# Side-chain swaps in an antibody Fv against a clostridial metal-sensitive repressor

The target is a metal-sensitive transcriptional repressor from Clostridia.

Target sequence: MAASEKEDILMRLRTIRGHISGIEKMIEEEKECADILVQVSAVTSSMNKVKNMLNRHFVDHCLDKVITEEKDLKSEVSKILDNILKFNE

Starting Fv, numbered sequentially along each chain: VH: EVQLVQSGAEVKKPGASVKVSCKASGYTFTDYGMHWVRQAPGQGLEWIGGIDPEKGKTYYRRKFQGRVTMTADTSTSTVYMELSSLRSEDTAVYYCARLAYEDDTGLGILDYWGQGTLVTVSS VL: DVQVTQSPSSLSASVGDRVTITCRSSQSVQPYNINNSLSWYLHKPGKAPQLLIYDISLRRSGVPDRFSGSGSGTDFTLTISSLQPEDFATYYCLQAKGYTLTFGQGTKVEIK

Folding the sequences together gives this model.
């Protein structure tokens, strides 16, 4: 994983962690449910972005194995498909 | 490595338009917003607006609404900012900057910046 | 509209000094509130601005630990614990609220 990609994912995860702590405080302070749900939805969208960034990295890694390590293309494509099916249900 | 490379300096007359480009490389172009910030001589940084290149959605500071247009070309990983009806106070260095975390969460940090483009408006 | 005011507008300091720059927002910025965040940037003449601190207090990778951010509500602080020659620059805070970005007017740190 490139250093800039790692930094991007970490910055996003740190922000998500802070956002979750904010949601915890909103619940403790008994804020309106609709306001809390907006924040929960935003966190969910942010986590989906992280998941997609990680999936793209996994695909790139599998393709690199075909190119640089002469791994079987069918085998690596099968791994990509299995991963997509596993993590996008 | 993330790079944002901007088009060269421009000299314009009042009333003209300028279009500045910002070519991105080293990352997935559609994952991040692109924003424009300028600095006039002797002044601080001023946000102009931004674009979500995946959806083409734009956000403009009210001051520039009606004079600025931002577009994205995903095939070339390039964002354009066009500013019309130029005035002498539009003389500035214009920067593009990548917005990290541009979804509904609204956390706006500008983590990578272009080299800047000097736009000079003189009669 | 959000208004962001920095203090001081400029300061003179020597290498090794502790420098404190404040940023005040007209609207509250809560810690870890993704819809309302504050960050700090360094800008040197002839160079592009650089991100130093995000989400009030988190250092960007590669930023020296002499830089620290703190604050809550409407009042925020950037501190340089021991000023180095490369730190003479103009510093800006940025408040993001939704997709609206508002810079402070800047603080120029000059060599004494």
């Amino acid at each position: 994983m490139a250093a800039s990609e790692k930094e991007d994912i970490l910055m996003r995860l740190r922000t998500i962690r802070g956002h979750i702590s904010g949601i915890e405080k909103m619940i403790e302070e008994e804020k309106e449910c609709a306001d809390i749900l907006v924040q929960v939805s935003a966190v969910t969208s942010s986590m989906n972005k992280v998941k997609n960034m990680l999936n793209r990295h996994f695909v790139d890694h599998c393709l690199d194995k075909v190119i640089t390590e002469e791994k079987d293309l069918k085998s690596e494509v099968s791994k990509i498909l299995d991963n997509i099916l596993k993590f996008n249900e | 490595e993330v790079q944002l490379v901007q088009s060269g300096a421009e000299v314009k007359k009042p009333g003209a338009s300028v279009k500045v480009s910002c070519k991105a490389s080293g990352y997935t172009f559609t994952d991040y917003g692109m924003h424009w910030v300028r600095q006039a001589p002797g002044q601080g940084l001023e946000w102009i607006g931004g674009i979500d290149p995946e959806k083409g959605k734009t956000y403009y500071r009210r001051k520039f609404q009606g004079r600025v247009t931002m577009t994205a070309d995903t095939s070339t990983s390039t964002v354009y900012m066009e500013l019309s009806s130029l005035r002498s106070e539009d003389t500035a260095v214009y920067y593009c900057a990548r917005l990290a975390y541009e979804d509904d969460t609204g956390l706006g940090i500008l983590d990578y910046w272009g080299q800047g483009t000097l736009v000079t408006v003189s009669s | 509209d959000v208004q962001v005011t920095q203090s001081p507008s400029s300061l003179s300091a020597s290498v090794g000094d502790r420098v404190t720059i404040t940023c005040r927002s007209s609207q509250s910025v809560q810690p870890y509130n993704i819809n309302n965040s504050l960050s700090w940037y360094l800008h040197k003449p002839g160079k592009a601005p650089q991100l130093l601190i995000y989400d009030i207090s988190l250092r960007r990778s590669g930023v020296p630990d002499r830089f620290s951010g703190s604050g809550s509500g409407t009042d925020f602080t950037l501190t340089i614990s021991s000023l180095q020659p490369e730190d003479f620059a103009t510093y800006y805070c940025l408040q993001a609220k939704g997709y609206t970005l508002t810079f402070g007017q800047g603080t120029k740190v000059e060599i004494k």

Every structure and binding outcome here is a computed prediction, with no affinity measurement behind it.

## Round 1: heavy E102D + D111N

With E102D + D111N in CDR-H3, predicted affinity rises. Heavy D111 holds a negative charge beside target D8, and asparagine replaces that repulsion with a hydrogen bond. Shortening heavy E102 gives up its salt bridge to target K49, while light I34 gains contact with target A42. Charge relief is the likeliest benefit, though the swaps are not separated. This design becomes the template.

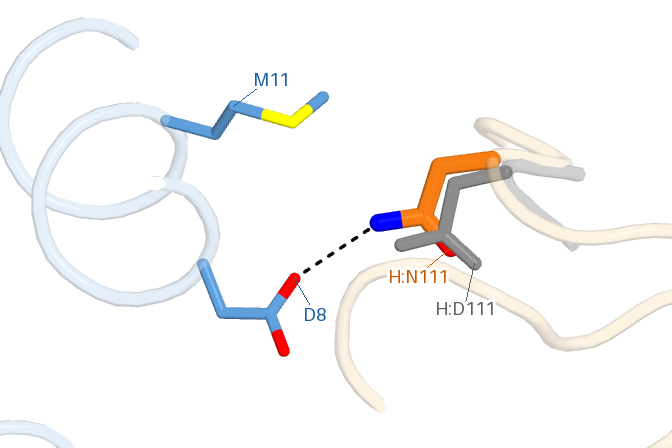
Heavy D111N beside target D8 and M11, with the old side chain gray, the new one orange and target residues blue. Throughout, dashed lines are the polar contacts of just the one model drawn; some don't hold up in repeat predictions, and the text doesn't count them.

## Round 2: heavy D31K + Y101F

Pairing D31K in CDR-H1 with Y101F in CDR-H3 makes predicted binding weaker. Heavy D31 forms salt bridges with target K49 and R56; lysine forfeits both and brings its own positive charge near R56, a plausible penalty. Heavy F101 keeps the tyrosine's packing against target R12 and T15 and adds M11. The template stays.

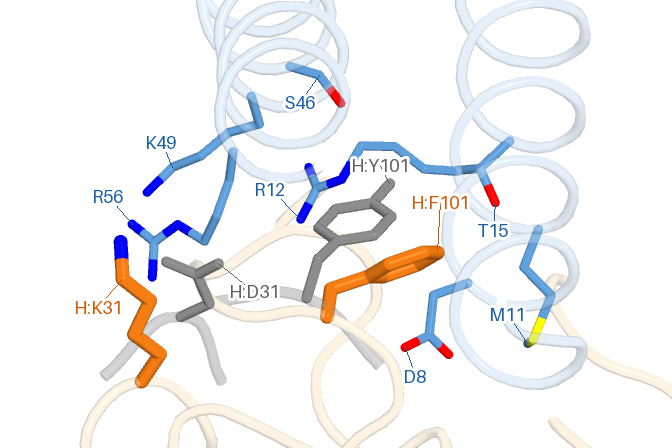
Heavy D31K and Y101F with target D8, M11, R12, T15, K49 and R56.

## Round 3: heavy D31Y + Y101F

The modelled interface improves with D31Y + Y101F. Heavy Y31 also gives up the aspartate's salt bridges, but its neutral ring lies against target M53. Heavy F101 packs as in round 2, and heavy A100 now meets target M11. The two rounds differ only at heavy 31, so tyrosine suits that site better than lysine; what Y101F contributes is unresolved. Both swaps enter the template.

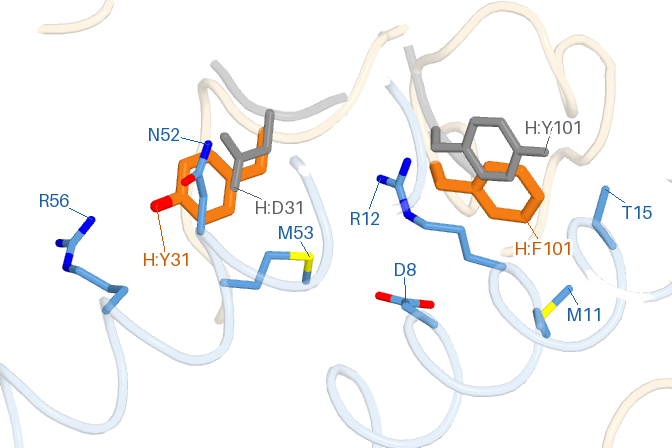
Heavy D31Y and Y101F with target M11, R12, T15, M53 and R56.

## Round 4: heavy D102V + light Y32Q

Predicted affinity falls sharply with D102V in CDR-H3 and Y32Q in CDR-L1. Heavy D102 makes a backbone hydrogen bond with target K49, which valine only grazes, and neighbouring heavy D103 loses target S46. Light Y32 covers target G22 and M26, whereas the smaller, polar glutamine meets G18 instead. Either loss could matter, and neither swap is kept.

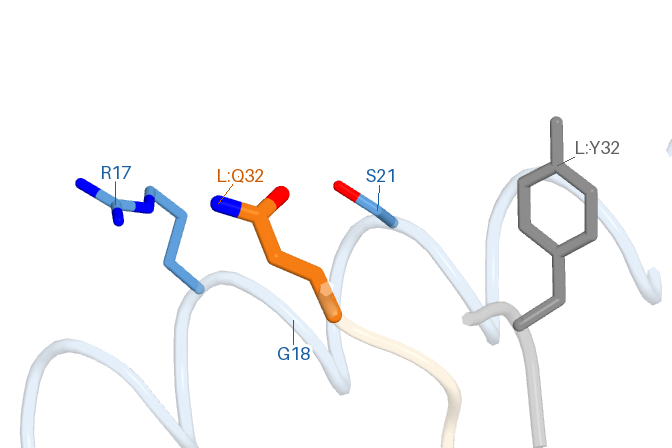
Light Y32Q near target R17, G18 and S21, with the old binder overlaid on the new pose.

## Round 5: heavy Y31D + light R60Y

The reversion Y31D, together with R60Y in CDR-L2, is predicted to diminish binding greatly. Light R60 lies along target E7 and pairs with its charge; tyrosine cannot form that salt bridge and rests on target M11. The restored heavy D31 finds no stable partner, and heavy Y32 and R98 both let go of target D8. The hold on this acidic patch seems to loosen as a whole, and the template stands.

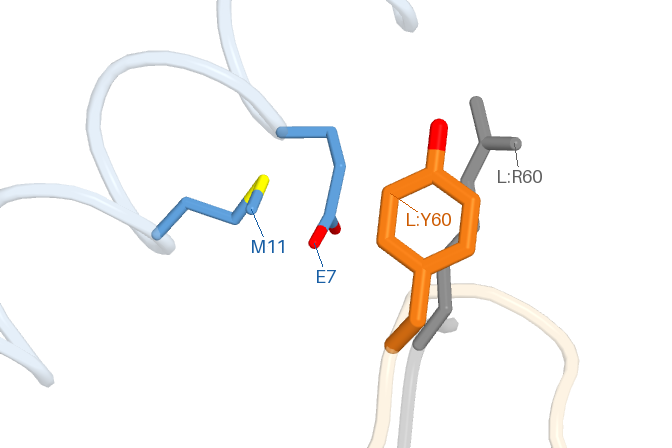
Light R60Y beside target E7 and M11.

## Round 6: heavy A100L

On its own, A100L in CDR-H3 is predicted to boost binding. Alanine touches target M11, while the longer leucine spans both D8 and M11. The pose shifts: heavy F101 trades its packing for a backbone hydrogen bond with target R12, and heavy D102 gains a salt bridge to R12 and a hydrogen bond to target S46. Leucine probably helps both by filling space and by reseating the loop. It joins the template.

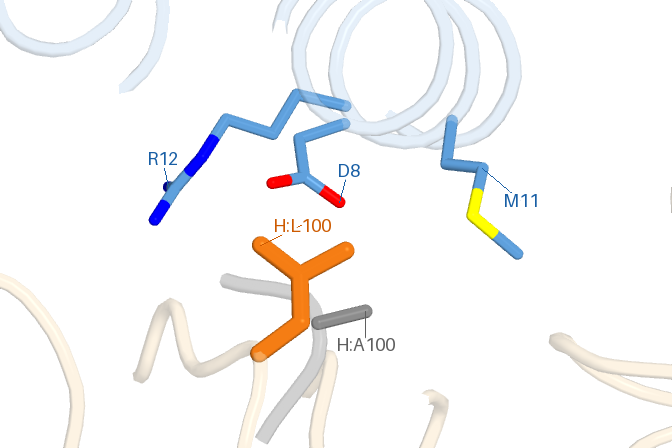
Heavy A100L among target D8, M11 and R12.

## Round 7: heavy L100A + L107P

With L100A + L107P in CDR-H3, the modelled interface deteriorates. Alanine only brushes target M11 and R12, and proline sits on target T15 rather than R12. The pose moves again, and the hydrogen bonds just gained by heavy F101 and D102 disappear. This looks like round 6 undone, although proline may add its own cost. The template keeps both leucines.

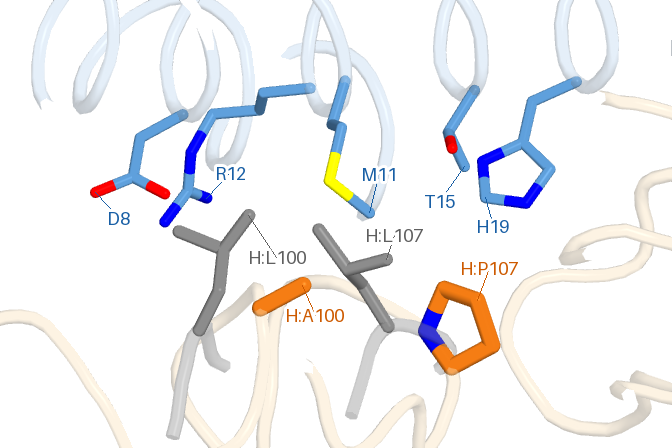
Heavy L100A and L107P with target D8, M11, R12, T15 and H19.

## Round 8: heavy F101D + D104S

Predicted binding is weaker after the CDR-H3 swaps F101D + D104S. Heavy 101 retains its backbone hydrogen bond with target R12. The larger change is at heavy D104, which nestles against target A42, S45 and S46, hydrogen-bonds to S45 and pairs with K49. Short, uncharged serine scarcely reaches A42, a likely reason for the decline. Both swaps are dropped.

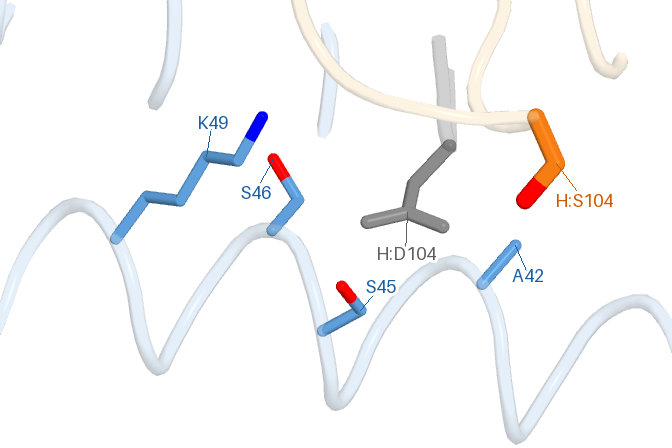
Heavy D104S facing target A42, S45, S46 and K49.

## Round 9: heavy D103S

Predicted affinity falls with the single CDR-H3 swap D103S. The aspartate's salt bridge to target K49 goes, serine finds no lasting contact, and heavy D102 stops packing against that lysine. New contacts between light D55 and target T15 evidently do not compensate. The acid appears useful even with another on either side, so it stays.

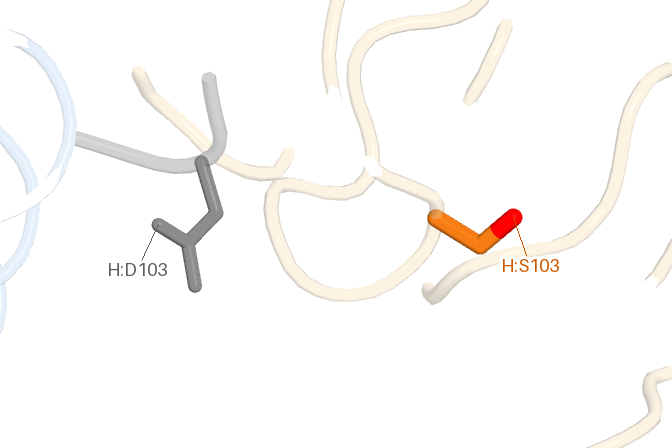
Heavy D103S, with the old binder overlaid on the new pose and no target residue near enough to draw.

## Round 10: light L58F + R60Y

The modelled interface deteriorates badly under L58F + R60Y in CDR-L2. Light F58 lies against target R14, as the leucine does. Light Y60 touches target E7 and M11, but the salt bridge is gone, and heavy Y112 also loses its hydrogen bond to E7. Packing alone seems a poor substitute for pairing that charge. The template is unchanged.

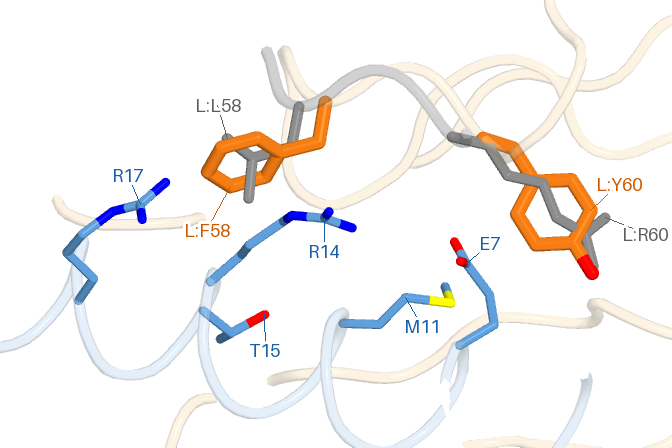
Light L58F and R60Y with target E7, M11, R14, T15 and R17.

## Round 11: heavy Y32R + light R60H

Combining Y32R in CDR-H1 with light R60H leaves predicted binding far weaker. Heavy Y32 hydrogen-bonds to target D8; arginine might seem a natural partner for that acid, but ends up near the positive target R12. Light H60 meets target M11 instead of E7. The pose shifts, and heavy R98 loses its salt bridge to D8. Neither swap is carried forward.

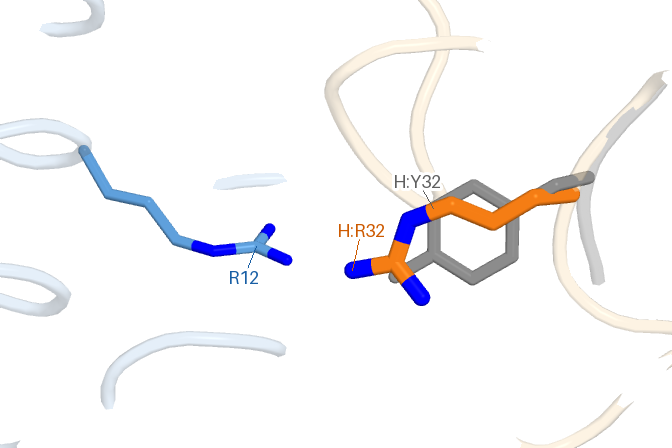
Heavy Y32R near target R12, with the old binder superposed on the new pose.

## Round 12: heavy Y31A + light I34Y

Predicted affinity is about level with heavy Y31A and the CDR-L1 swap I34Y. In the template, heavy Y31 now packs and hydrogen-bonds with target R56, and light I34 touches target H19, G22 and Q39. Neither replacement holds a steady contact. The contacts do not explain why this costs so little; perhaps both sites are peripheral. The template remains.

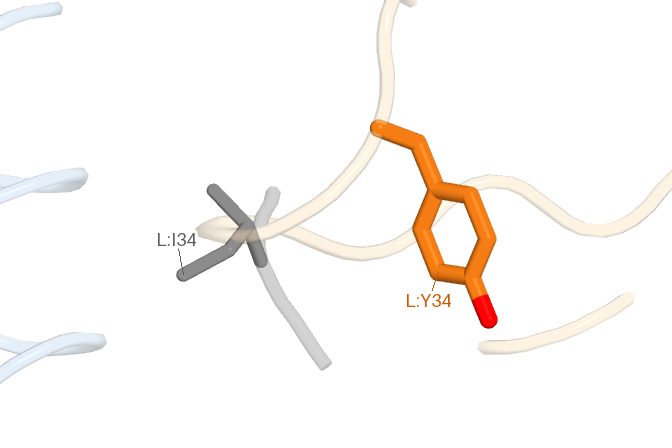
Light I34Y, with the old binder superposed on the new pose and no target residue within drawing range.

## Round 13: heavy D102Y + T105M

In CDR-H3, D102Y + T105M is predicted to diminish binding. Heavy D102 bridges target R12 and K49 and hydrogen-bonds to S46, and tyrosine keeps none of this. Heavy M105 reaches target H19 and S46 in place of the threonine's contact with T15. Heavy D103 also loses its salt bridge, so lost charge pairing probably outweighs the new packing. The pair is set aside.

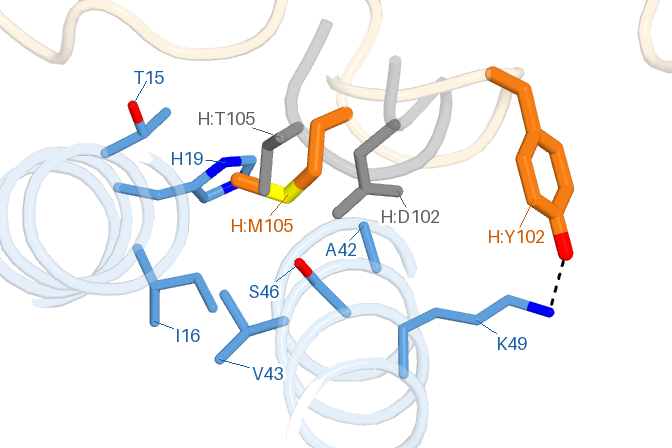
Heavy D102Y and T105M with target T15, H19, S46 and K49.

## Round 14: light Y54H + R60Y

Predicted affinity falls steeply when the framework swap Y54H accompanies R60Y. In the template, light Y54 rests against target M11 and light R60 pairs with target E7. The variant cannot be placed reliably on the target, so its contacts offer no explanation. The template keeps both residues.

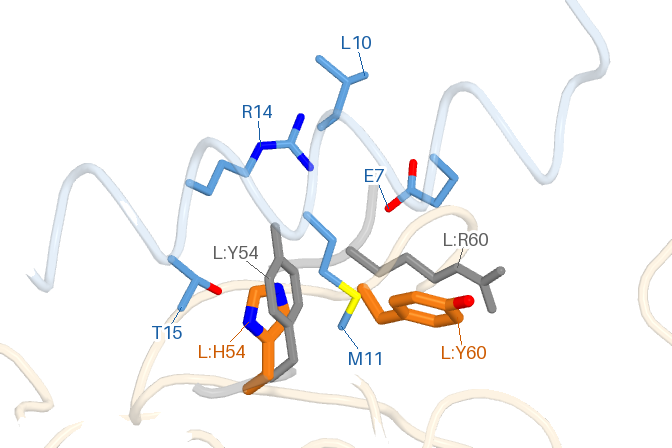
Light Y54H and R60Y with target E7, L10, M11, R14 and T15.

## Round 15: heavy L100R + light R60D

Heavy L100R + light R60D gives much weaker predicted binding. Again no trustworthy pose emerges, leaving only chemical inference. Aspartate would face target E7 with a like charge, and arginine would put a charge where leucine packs against target D8 and the nonpolar M11. Both are discarded.

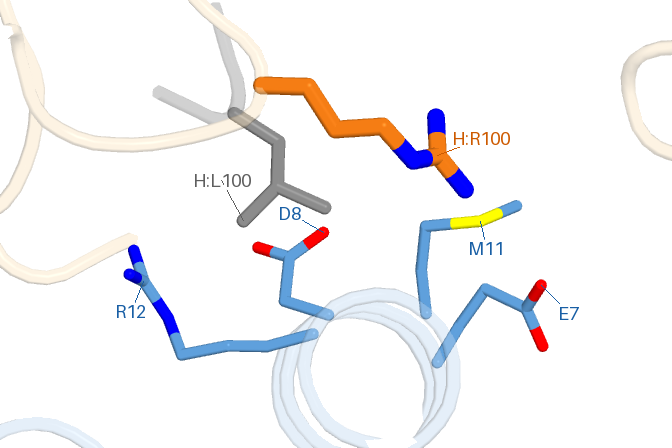
Heavy L100R with target E7, D8, M11 and R12.

## Round 16: heavy L107F + Y112F

With L107F + Y112F in CDR-H3, the modelled interface deteriorates severely. Heavy F112 still touches target S4 but lacks the hydroxyl for a hydrogen bond to E7. Heavy F107 moves from target R12 to M11 and T15, while heavy F101, D103 and T105 all lose contacts. The missing hydroxyl, a loop disturbed by the bulkier ring, or both could be responsible. The template holds.

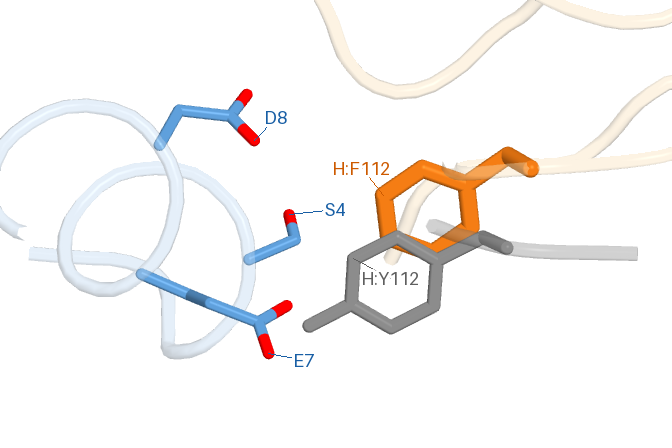
Heavy Y112F beside target S4, E7 and D8.

## Round 17: light I34L + L58I

Predicted binding is essentially unchanged by I34L + L58I. Light L34 meets target A42 in place of H19, G22 and Q39, and light I58 stays against target R14. Light R60 loses its packing on target E7 but keeps the salt bridge. Both swapped sites appear to tolerate a similar aliphatic side chain, and the template is left as it is.

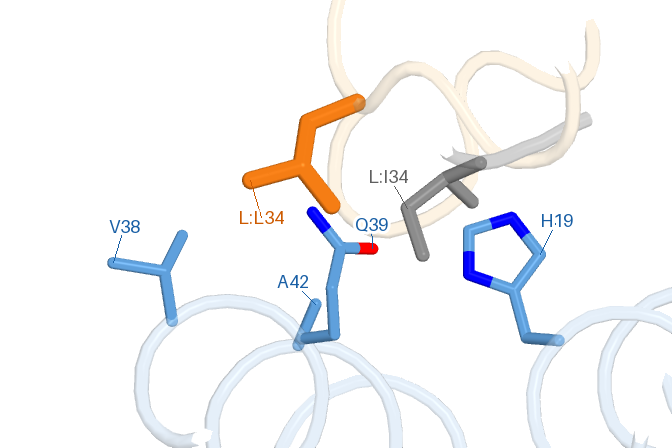
Light I34L near target H19, V38, Q39 and A42, with the old binder overlaid on the new pose.

## Round 18: heavy L100T + light R60N

Predicted affinity falls a long way with heavy L100T + light R60N. Threonine keeps contact with target D8 but loses M11, and asparagine gives up target E7, merely skimming M11. As the pose shifts, heavy F101, D102 and D104 lose hydrogen bonds. These shorter polar residues seem unable to keep the Fv seated as before, and neither is adopted.

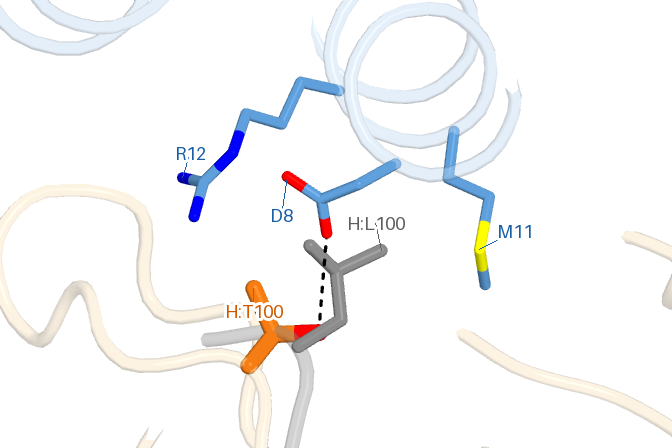
Heavy L100T among target D8, M11 and R12.

## The final design and what the target wants

The best design is the round 6 template, carrying heavy D31Y + A100L + Y101F + E102D + D111N and the original light chain. Its predicted binding is far stronger than that of the starting Fv, though the interface is modelled with only moderate confidence.

Final sequence: VH: EVQLVQSGAEVKKPGASVKVSCKASGYTFTYYGMHWVRQAPGQGLEWIGGIDPEKGKTYYRRKFQGRVTMTADTSTSTVYMELSSLRSEDTAVYYCARLLFDDDTGLGILNYWGQGTLVTVSS VL: DVQVTQSPSSLSASVGDRVTITCRSSQSVQPYNINNSLSWYLHKPGKAPQLLIYDISLRRSGVPDRFSGSGSGTDFTLTISSLQPEDFATYYCLQAKGYTLTFGQGTKVEIK

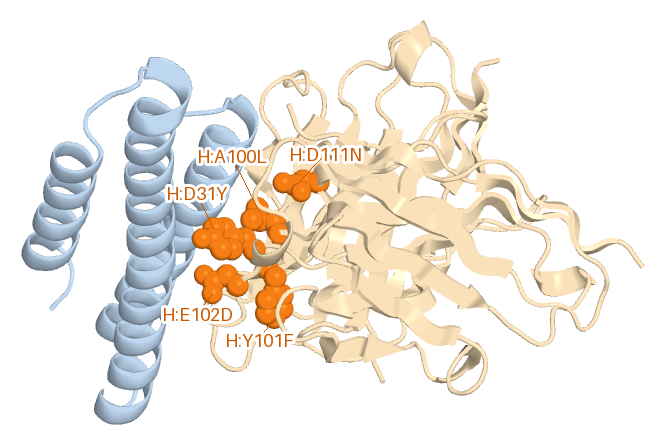
The final complex, with the target pale blue, the binder pale orange and side chains that differ from the start as orange spheres.

The predictions favor matching charges across this helical surface. Acidic target E7 and D8 want cations and hydrogen-bond donors: light R60 and heavy Y112 for E7, and heavy Y32, R98 and N111 for D8. Every variant lacking light R60 is predicted to bind far more weakly, although each carries a second swap. Basic target R12 and K49, with nearby S45 and S46, suit the acidic run of heavy D102, D103 and D104, of which only D103 is tested alone.

Target M11 favors nonpolar cover from heavy L100, heavy I109 and light Y54, with direct evidence for leucine over alanine at heavy 100. Light Y32 is probably best left aromatic, while heavy 31 and light 34 look more forgiving.

The predictions argue against an acid at heavy 111 or light 60, a positive charge at heavy 31 or 32, a small or charged residue at heavy 100, and neutral replacements within the acidic run of CDR-H3.